A binder for this site on an Hpt domain-containing protein from Gammaproteobacteria has to satisfy very different kinds of chemistry at once. Nonpolar side chains and small, flat stretches of alanine and glycine lie close to arginines and aspartates, spread over helices and loops. Covering the nonpolar surface pushes water away, which is favorable, but any charge covered along with it needs a partner. Everything said here about structures and binding comes from computed predictions, with nothing measured.

Target sequence: MDANMMIMSSDSDKPIDISDPFARQLMARYLQRRDADISALRNALKETEFEKIRITGHNMFGSGAAYGLDEISRLGQNIEDAAEEGDSARLTGLISDLEHYLKALKIV

The binder is a nanobody of 122 residues, and both chains are numbered sequentially, without an antibody numbering scheme.

Starting sequence: QVQLVESGGGLVQPGGSLRLSCAASGFTFILGVSGWYRQAPGKQRELVARFKPGIRTDYADSVKGRFTISGDNAKNTVYLQMNSLKPEDTAVYYCNAHGITDPDTDAVENYWGQGTQVTVSS

The predicted pose of the binder on its target:
């Protein structure tokens, strides 16, 4: 309970306010690729393509922090770990968490 | 090629202030997460402060309220204002940038400066 309240107060809940137009475009393109990842991950899970899921998770893990989006890196690491174990139930939840995170991001 | 150059280190008395600067070439700070790390003799390098303007700012607990990270986009420079300095802040301070190298892929790189010495001693 209290841990969830601490998570809800994290920097991941703050609006994204990038004033530079080029940097805003880069963020938007990055987030579009993560949106495409939702469908790709669900399809790969349906086909039990765990290596493809692992690679996608690894790439999210490696890139999220550079965009200032530590939650994407955290989800990527968890997705990579769950894919290595073939844990379909955990992956279903993690993909849903990623989708909800992306929908909750506010770009001002 | 990317180059990060720190300046502003030196010797200061306890309670004093210093302002570190990190100027970049070949990299634009607004395109990445940038920050400051420090390494005291015999210790591991540790995070001091990092930020991505408009998204996040993080400080080590030991420096909160005393240190402020900021940037100047026009000068492509990141600063660390260090107030109320303590002997425990004595270290080499390194500028770090972690950012996008190819916007069409998820490729990123991690860049480091050469370091600037900060010594807090009476």
């Amino acid at each position: 309970m209290d841990a969830n309240m601490m998570i809800m107060s994290s920097d991941s809940d703050k609006p994204i306010d990038i004033s530079d137009p080029f940097a805003r475009q880069l963020m938007a393109r990055y987030l579009q690729r993560r949106d495409a990842d939702i469908s790709a991950l669900r399809n790969a899970l349906k086909e039990t393509e765990f290596e493809k899921i692992r690679i996608t998770g690894h790439n999210m893990f490696g890139s999220g922090a550079a965009y200032g989006l530590d939650e994407i890196s955290r989800l990527g690491q968890n997705i990579e770990d769950a894919a290595e174990e073939g844990d379909s139930a955990r992956l279903t939840g993690l993909i849903s968490d990623l989708e909800h995170y992306l929908k909750a991001l506010k770009i001002v | 090629q990317v180059q990060l150059v720190e300046s502003g280190g030196g010797l200061v008395q306890p309670g004093g202030s210093l302002r570190l600067s990190c100027a970049a070439s070949g990299f634009t700070f607004i395109l990445g997460v940038s920050g400051w790390y420090r390494q005291a003799p015999g210790k591991q390098r540790e995070l001091v402060a990092r930020f991505k303007p408009g998204i996040r700012t993080d400080y080590a607990d030991s420096v909160k309220g005393r240190f402020t990270i900021s940037g100047d986009n026009a000068k492509n420079t990141v600063y660390l204002q260090m107030n109320s300095l303590k002997p425990e802040d004595t270290a080499v301070y390194y500028c770090n940038a972690h950012g996008i190298t190819d916007p069409d892929t998820d490729a990123v790189e991690n860049y480091w400066g050469q370091g600037t010495q900060v010594t807090v001693s009476s």

The nanobody uses all three of its binding loops. CDR1 rests against the target's A23 and A66. CDR2 reaches the target's loop around I16 and D17, as well as G68 and D70. CDR3 covers the target's A66 and Y67 and extends to a helix bearing R29, R33 and R34. Each mutant is built on the best design so far and compared with it.

The first mutant is R56→I, in CDR2, where the arginine forms a salt bridge with the target's D70. Its binding is predicted to be stronger than that of the starting design. I56 only grazes the target's G68, but other contacts appear: the binder's I55, H98 and V108 now pack against the target's M27, A65 and S63, respectively. An exposed salt bridge often contributes little, and a compact nonpolar side chain may let the loops settle more closely. The replacement is carried forward.

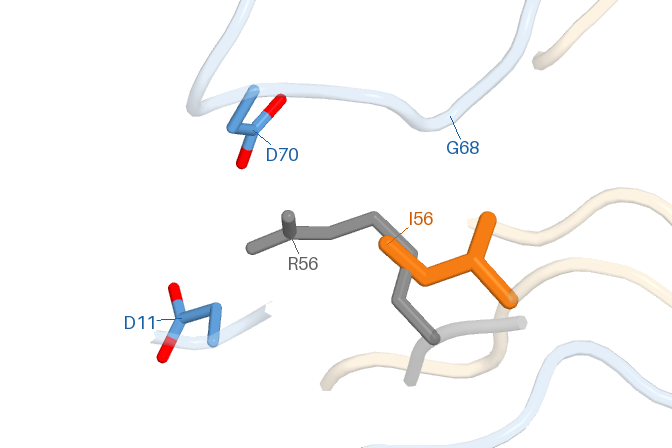
R56→I near the target's D11, G68 and D70, with the old side chain in gray, the new one in orange and target residues in blue. Throughout, dashed lines are the polar contacts of just the one model drawn; the text counts only contacts that most of the models share.

T105→Y changes a CDR3 threonine whose backbone forms a hydrogen bond with the target's R33. Predicted binding strength seems far lower than for the best design so far. No reliable pose emerges, so the new contacts are unknown. A backbone bond depends on the shape of the loop, which a bulky ring may disturb, and T105 stays.

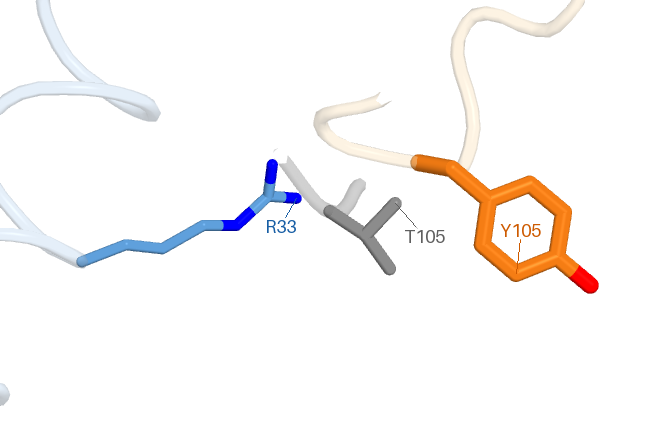
T105→Y beside the target's R33.

In CDR2, G54→S replaces a glycine that makes backbone-to-backbone hydrogen bonds with the target's D17 and I18. According to the model, this likely disfavors complex formation, and strongly. The mutant cannot be placed on the target with any certainty. Glycine allows close approach and unusual backbone angles, so even serine may prevent this pairing. The glycine is kept.

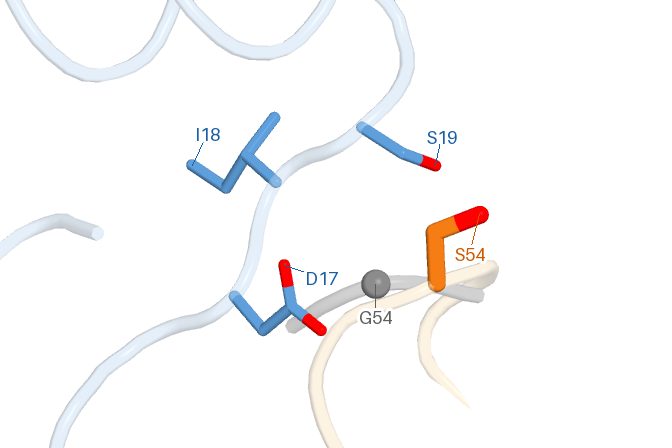
G54→S laid onto the earlier design's pose, with the target's D17, I18 and S19.

The next mutant is V33→W + I55→L. In CDR1, V33 packs against the target's A66 and shares a backbone hydrogen bond with it, while I55 in CDR2 lies against the target's I16, I18 and M27. Should both replacements be made, recognition of the target is expected to deteriorate sharply. There is no dependable pose to inspect. Tryptophan may be too large, or leucine may branch in the wrong place, but the pair cannot be separated and neither is kept.

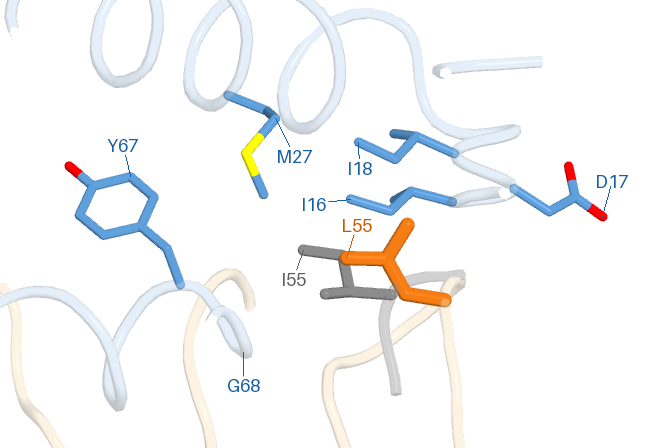
I55→L laid onto the earlier design's pose, among the target's I16, D17, I18, M27, Y67 and G68.

G32→E puts a charged side chain on a CDR1 glycine that just brushes the target's A66. If it were made, predicted binding would probably be severely compromised. The modelled complex is too uncertain to show contacts. There may be little room for a side chain here, and alanine offers nothing to offset a charge. G32 remains.

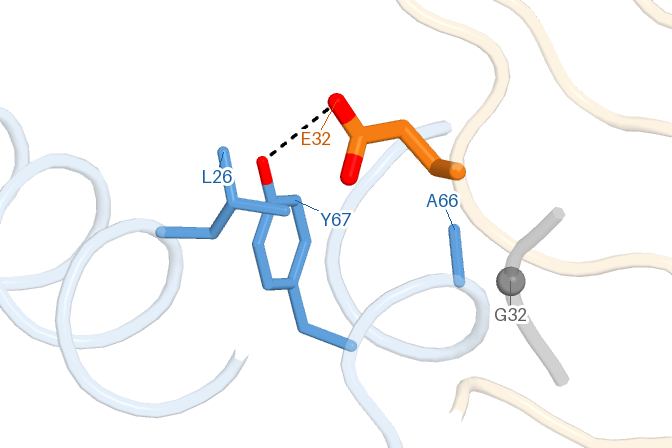
G32→E near the target's L26, A66 and Y67.

D104→G removes a CDR3 aspartate that forms a salt bridge with the target's R29. The computed verdict is a probable impairment, and a large one. No convincing pose is found. Glycine gives up the charge pairing and also makes the loop more flexible, and either effect could be responsible. The aspartate stays.

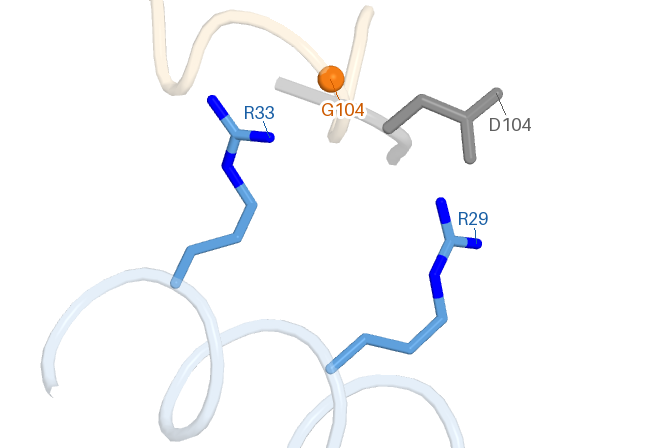
D104→G with the target's R29 and R33.

Nearby, D106→I replaces the aspartate that pairs with the target's R33 and R34. Binding of this mutant is predicted to be much weaker than that of the best design so far, and its position on the target is unresolved. Isoleucine would presumably cover these arginines without compensating their charge, so D106 is retained.

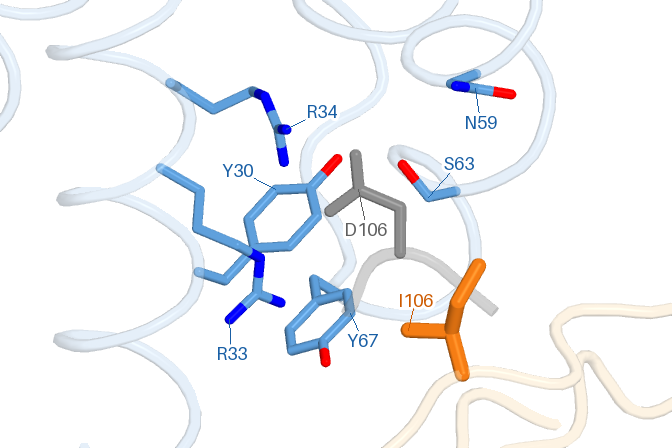
D106→I laid onto the earlier design's pose, with the target's Y30, R33, R34, N59, S63 and Y67.

P53→E + H98→V changes two loops together. P53 in CDR2 has no lasting contact with the target, whereas H98 in CDR3 packs against the target's A65 and A66. Modelled binding strength seems far lower than for the best design so far, and no trustworthy pose results. Losing proline may loosen CDR2, or valine may cover the alanines less well than a ring does. Either could be the cause, and both are dropped.

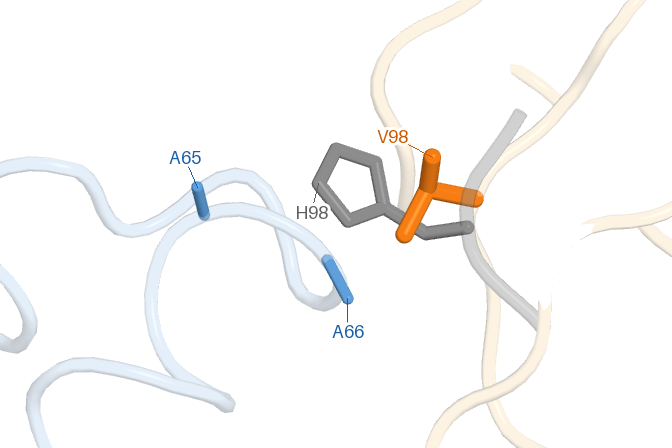
H98→V beside the target's A65 and A66.

H98→Y + G99→I alters neighbors in CDR3: the histidine lying on the target's A65 and A66, and a glycine with no persistent target contact. In the prediction, the pair likely favors complex formation by a wide margin. Y98 still covers both alanines and adds a hydrogen bond to the backbone of the target's G62, while I99 makes no consistent contact. The binder's I100 gains packing on the target's A66, though I55 loses M27, and V108 loses S63 and A66.

Tyrosine plausibly suits this flat surface because its ring can lie across small residues while its hydroxyl reaches exposed backbone. However, isoleucine could also help by stiffening the loop, so the credit belongs to the pair. Both replacements are carried forward.

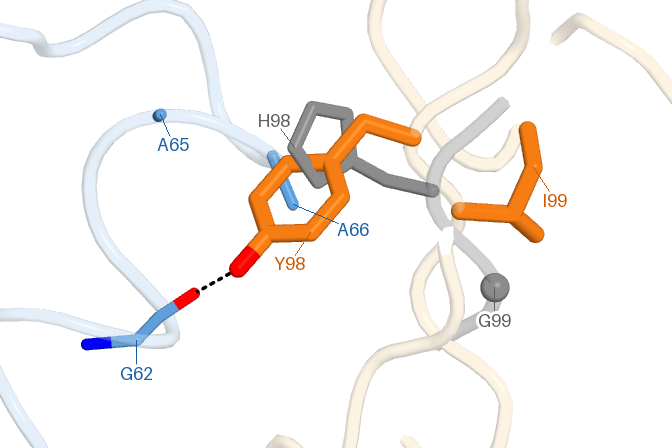
H98→Y + G99→I with the target's G62, A65 and A66.

I100→L swaps isomers at a CDR3 position that packs against the target's A66 and Y67. Should it be made, recognition of the target is expected to continue essentially unaltered. Leucine touches the same residues, although the binder's L31 loses contact with the target's F22. Nonpolar bulk seems to matter more here than the exact branching. With no clear gain, I100 stays.

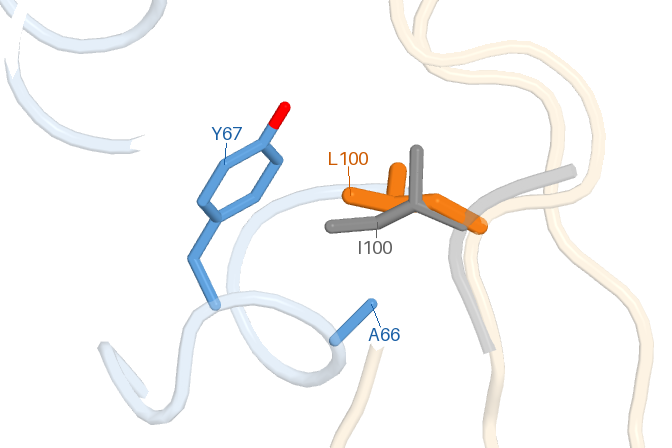
I100→L against the target's A66 and Y67.

G32→P returns to the CDR1 glycine at the edge of the target's A66. If it were made, modelled binding would probably be badly compromised. No well-defined pose appears. Proline and glutamate are chemically very different, so their shared outcome suggests that this position needs glycine's small size or backbone freedom. G32 is again kept.

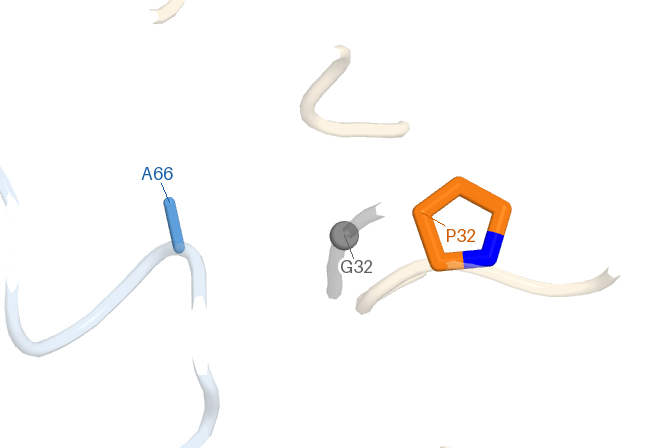
G32→P next to the target's A66.

Also in CDR1, I30→F enlarges a side chain that rests on the target's F22. The prediction is a probable impairment of considerable size. F30 finds no stable contact with the target, and the binder's I56 loses its packing on the target's G68. Aromatic rings can stack favorably, but the geometry here apparently does not allow it. I30 is retained.

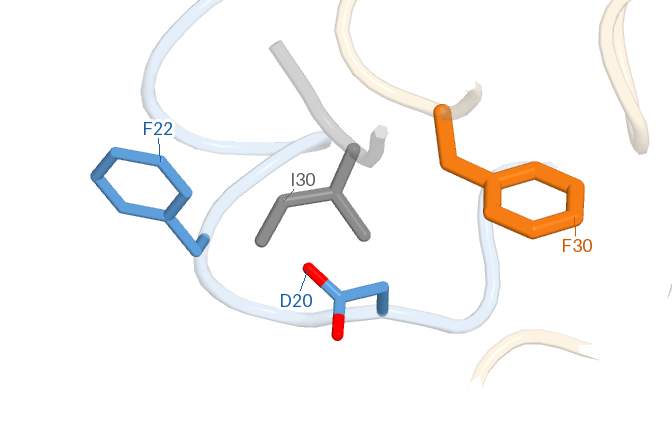
I30→F near the target's D20 and F22.

I55→Y replaces the CDR2 isoleucine that now packs against the target's I18 and G68. This mutant is predicted to bind far more weakly than the best design so far. The pose shifts, Y55 forms a hydrogen bond with the target's S19, and the binder's G54 loses its backbone bond to the target's D17. The ring is probably too large for the original space, and the new bond does not appear to repay the displacement. Tyrosine is not adopted.

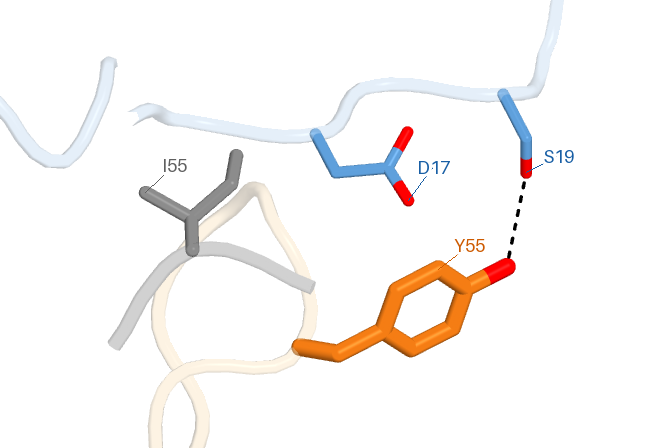
I55→Y with the target's D17 and S19, the old binder laid onto the new pose.

I55→V shortens the same side chain, which lies against the target's I18 and G68, by one carbon. Computed binding strength seems higher than for the best design so far. Valine keeps those contacts and also packs against the target's M27, though the binder's L31 loses the target's F22. Taken with tyrosine, this suggests a tight space where a small branched residue seats best. The replacement is carried forward.

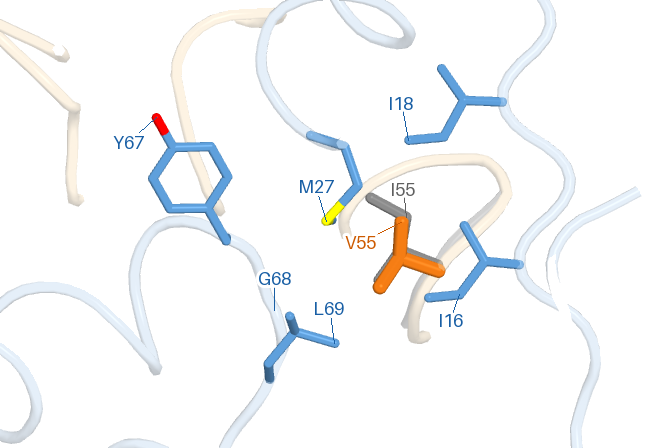
I55→V among the target's I16, I18, M27, Y67, G68 and L69.

I30→S + V33→W changes the CDR1 residues that pack against the target's F22 and A66, respectively. In the model, this likely disfavors complex formation to a large degree, and no credible pose is obtained. Serine offers little nonpolar surface, and tryptophan may crowd A66. Both mutants containing W33 fare poorly, but each has another replacement, so its role remains unproven. Neither change is kept.

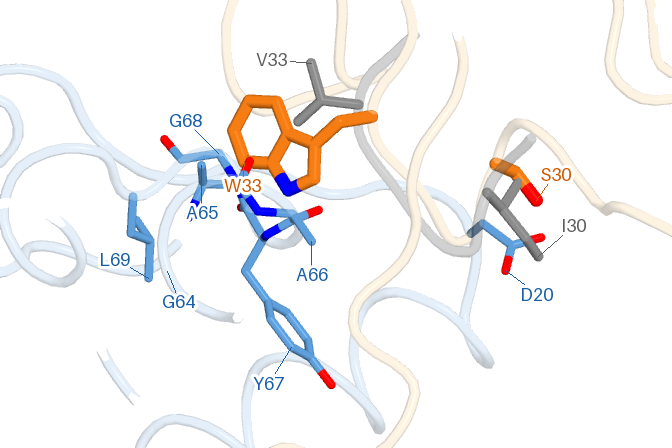
I30→S + V33→W laid onto the earlier design's pose, with the target's D20, G64, A65, A66, Y67, G68 and L69.

I56→N puts a polar side chain of similar size where CDR2 packs against the target's G68. Should it be made, recognition of the target is predicted to deteriorate greatly. The pose moves, leaving N56 in faint contact with the target's S9. The binder's K52 trades packing on Y67 for a salt bridge with D70, T105 gains a backbone bond to R33, and V108 packs on A66. Meanwhile, the binder's G54 and V55 lose the target's D17 and I18. Since isoleucine outperforms both arginine and asparagine, nonpolar character here probably helps seat CDR2. I56 stays.

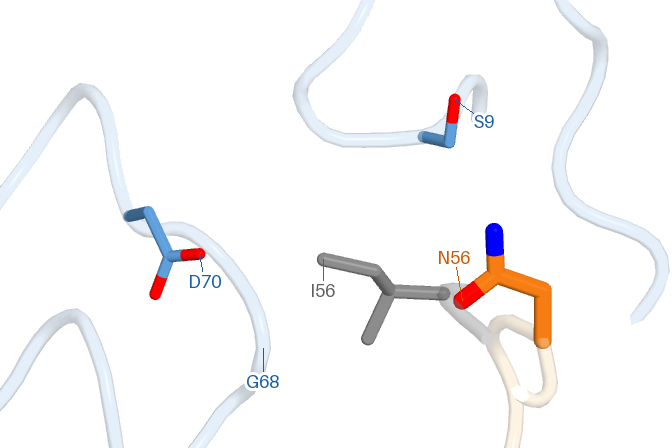
I56→N with the target's S9, G68 and D70.

The best design overall carries R56→I + H98→Y + G99→I + I55→V. It is predicted to bind far better than the starting nanobody, and its interface is modelled with confidence.

Final sequence: QVQLVESGGGLVQPGGSLRLSCAASGFTFILGVSGWYRQAPGKQRELVARFKPGVITDYADSVKGRFTISGDNAKNTVYLQMNSLKPEDTAVYYCNAYIITDPDTDAVENYWGQGTQVTVSS

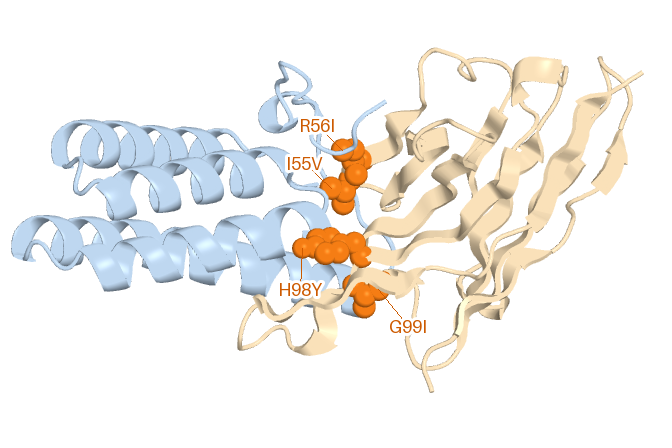
The whole final complex, with the target in pale blue, the binder in pale orange and side chains that differ from the start as orange spheres.

The predictions favor a binder that fits the target's nonpolar surface closely and pairs its arginines with acids. In CDR3, that means D104 facing the target's R29, and D106 facing R33 and R34. They favor Y98, together with I99, over the target's G62, A65 and A66, and isoleucine or leucine at binder position 100 against A66 and Y67.

In CDR2, the preferred arrangement is G54 for backbone pairing with the target's D17, a small branched V55 against I18, M27 and G68, and a nonpolar I56 beside G68. The binder's R50 supplies a salt bridge to the target's D70, although it was never varied. In CDR1, the models support keeping I30 on the target's F22 and G32 near A66, with V33 as the cautious choice.

The predictions argue against replacing the binder's G32 or G54, removing either of those CDR3 aspartates, placing aromatic rings at positions 30, 55 or 105, or making position 56 polar. On this target, a new hydrogen bond or salt bridge appears to be worth little if it comes with CDR2 moving out of place.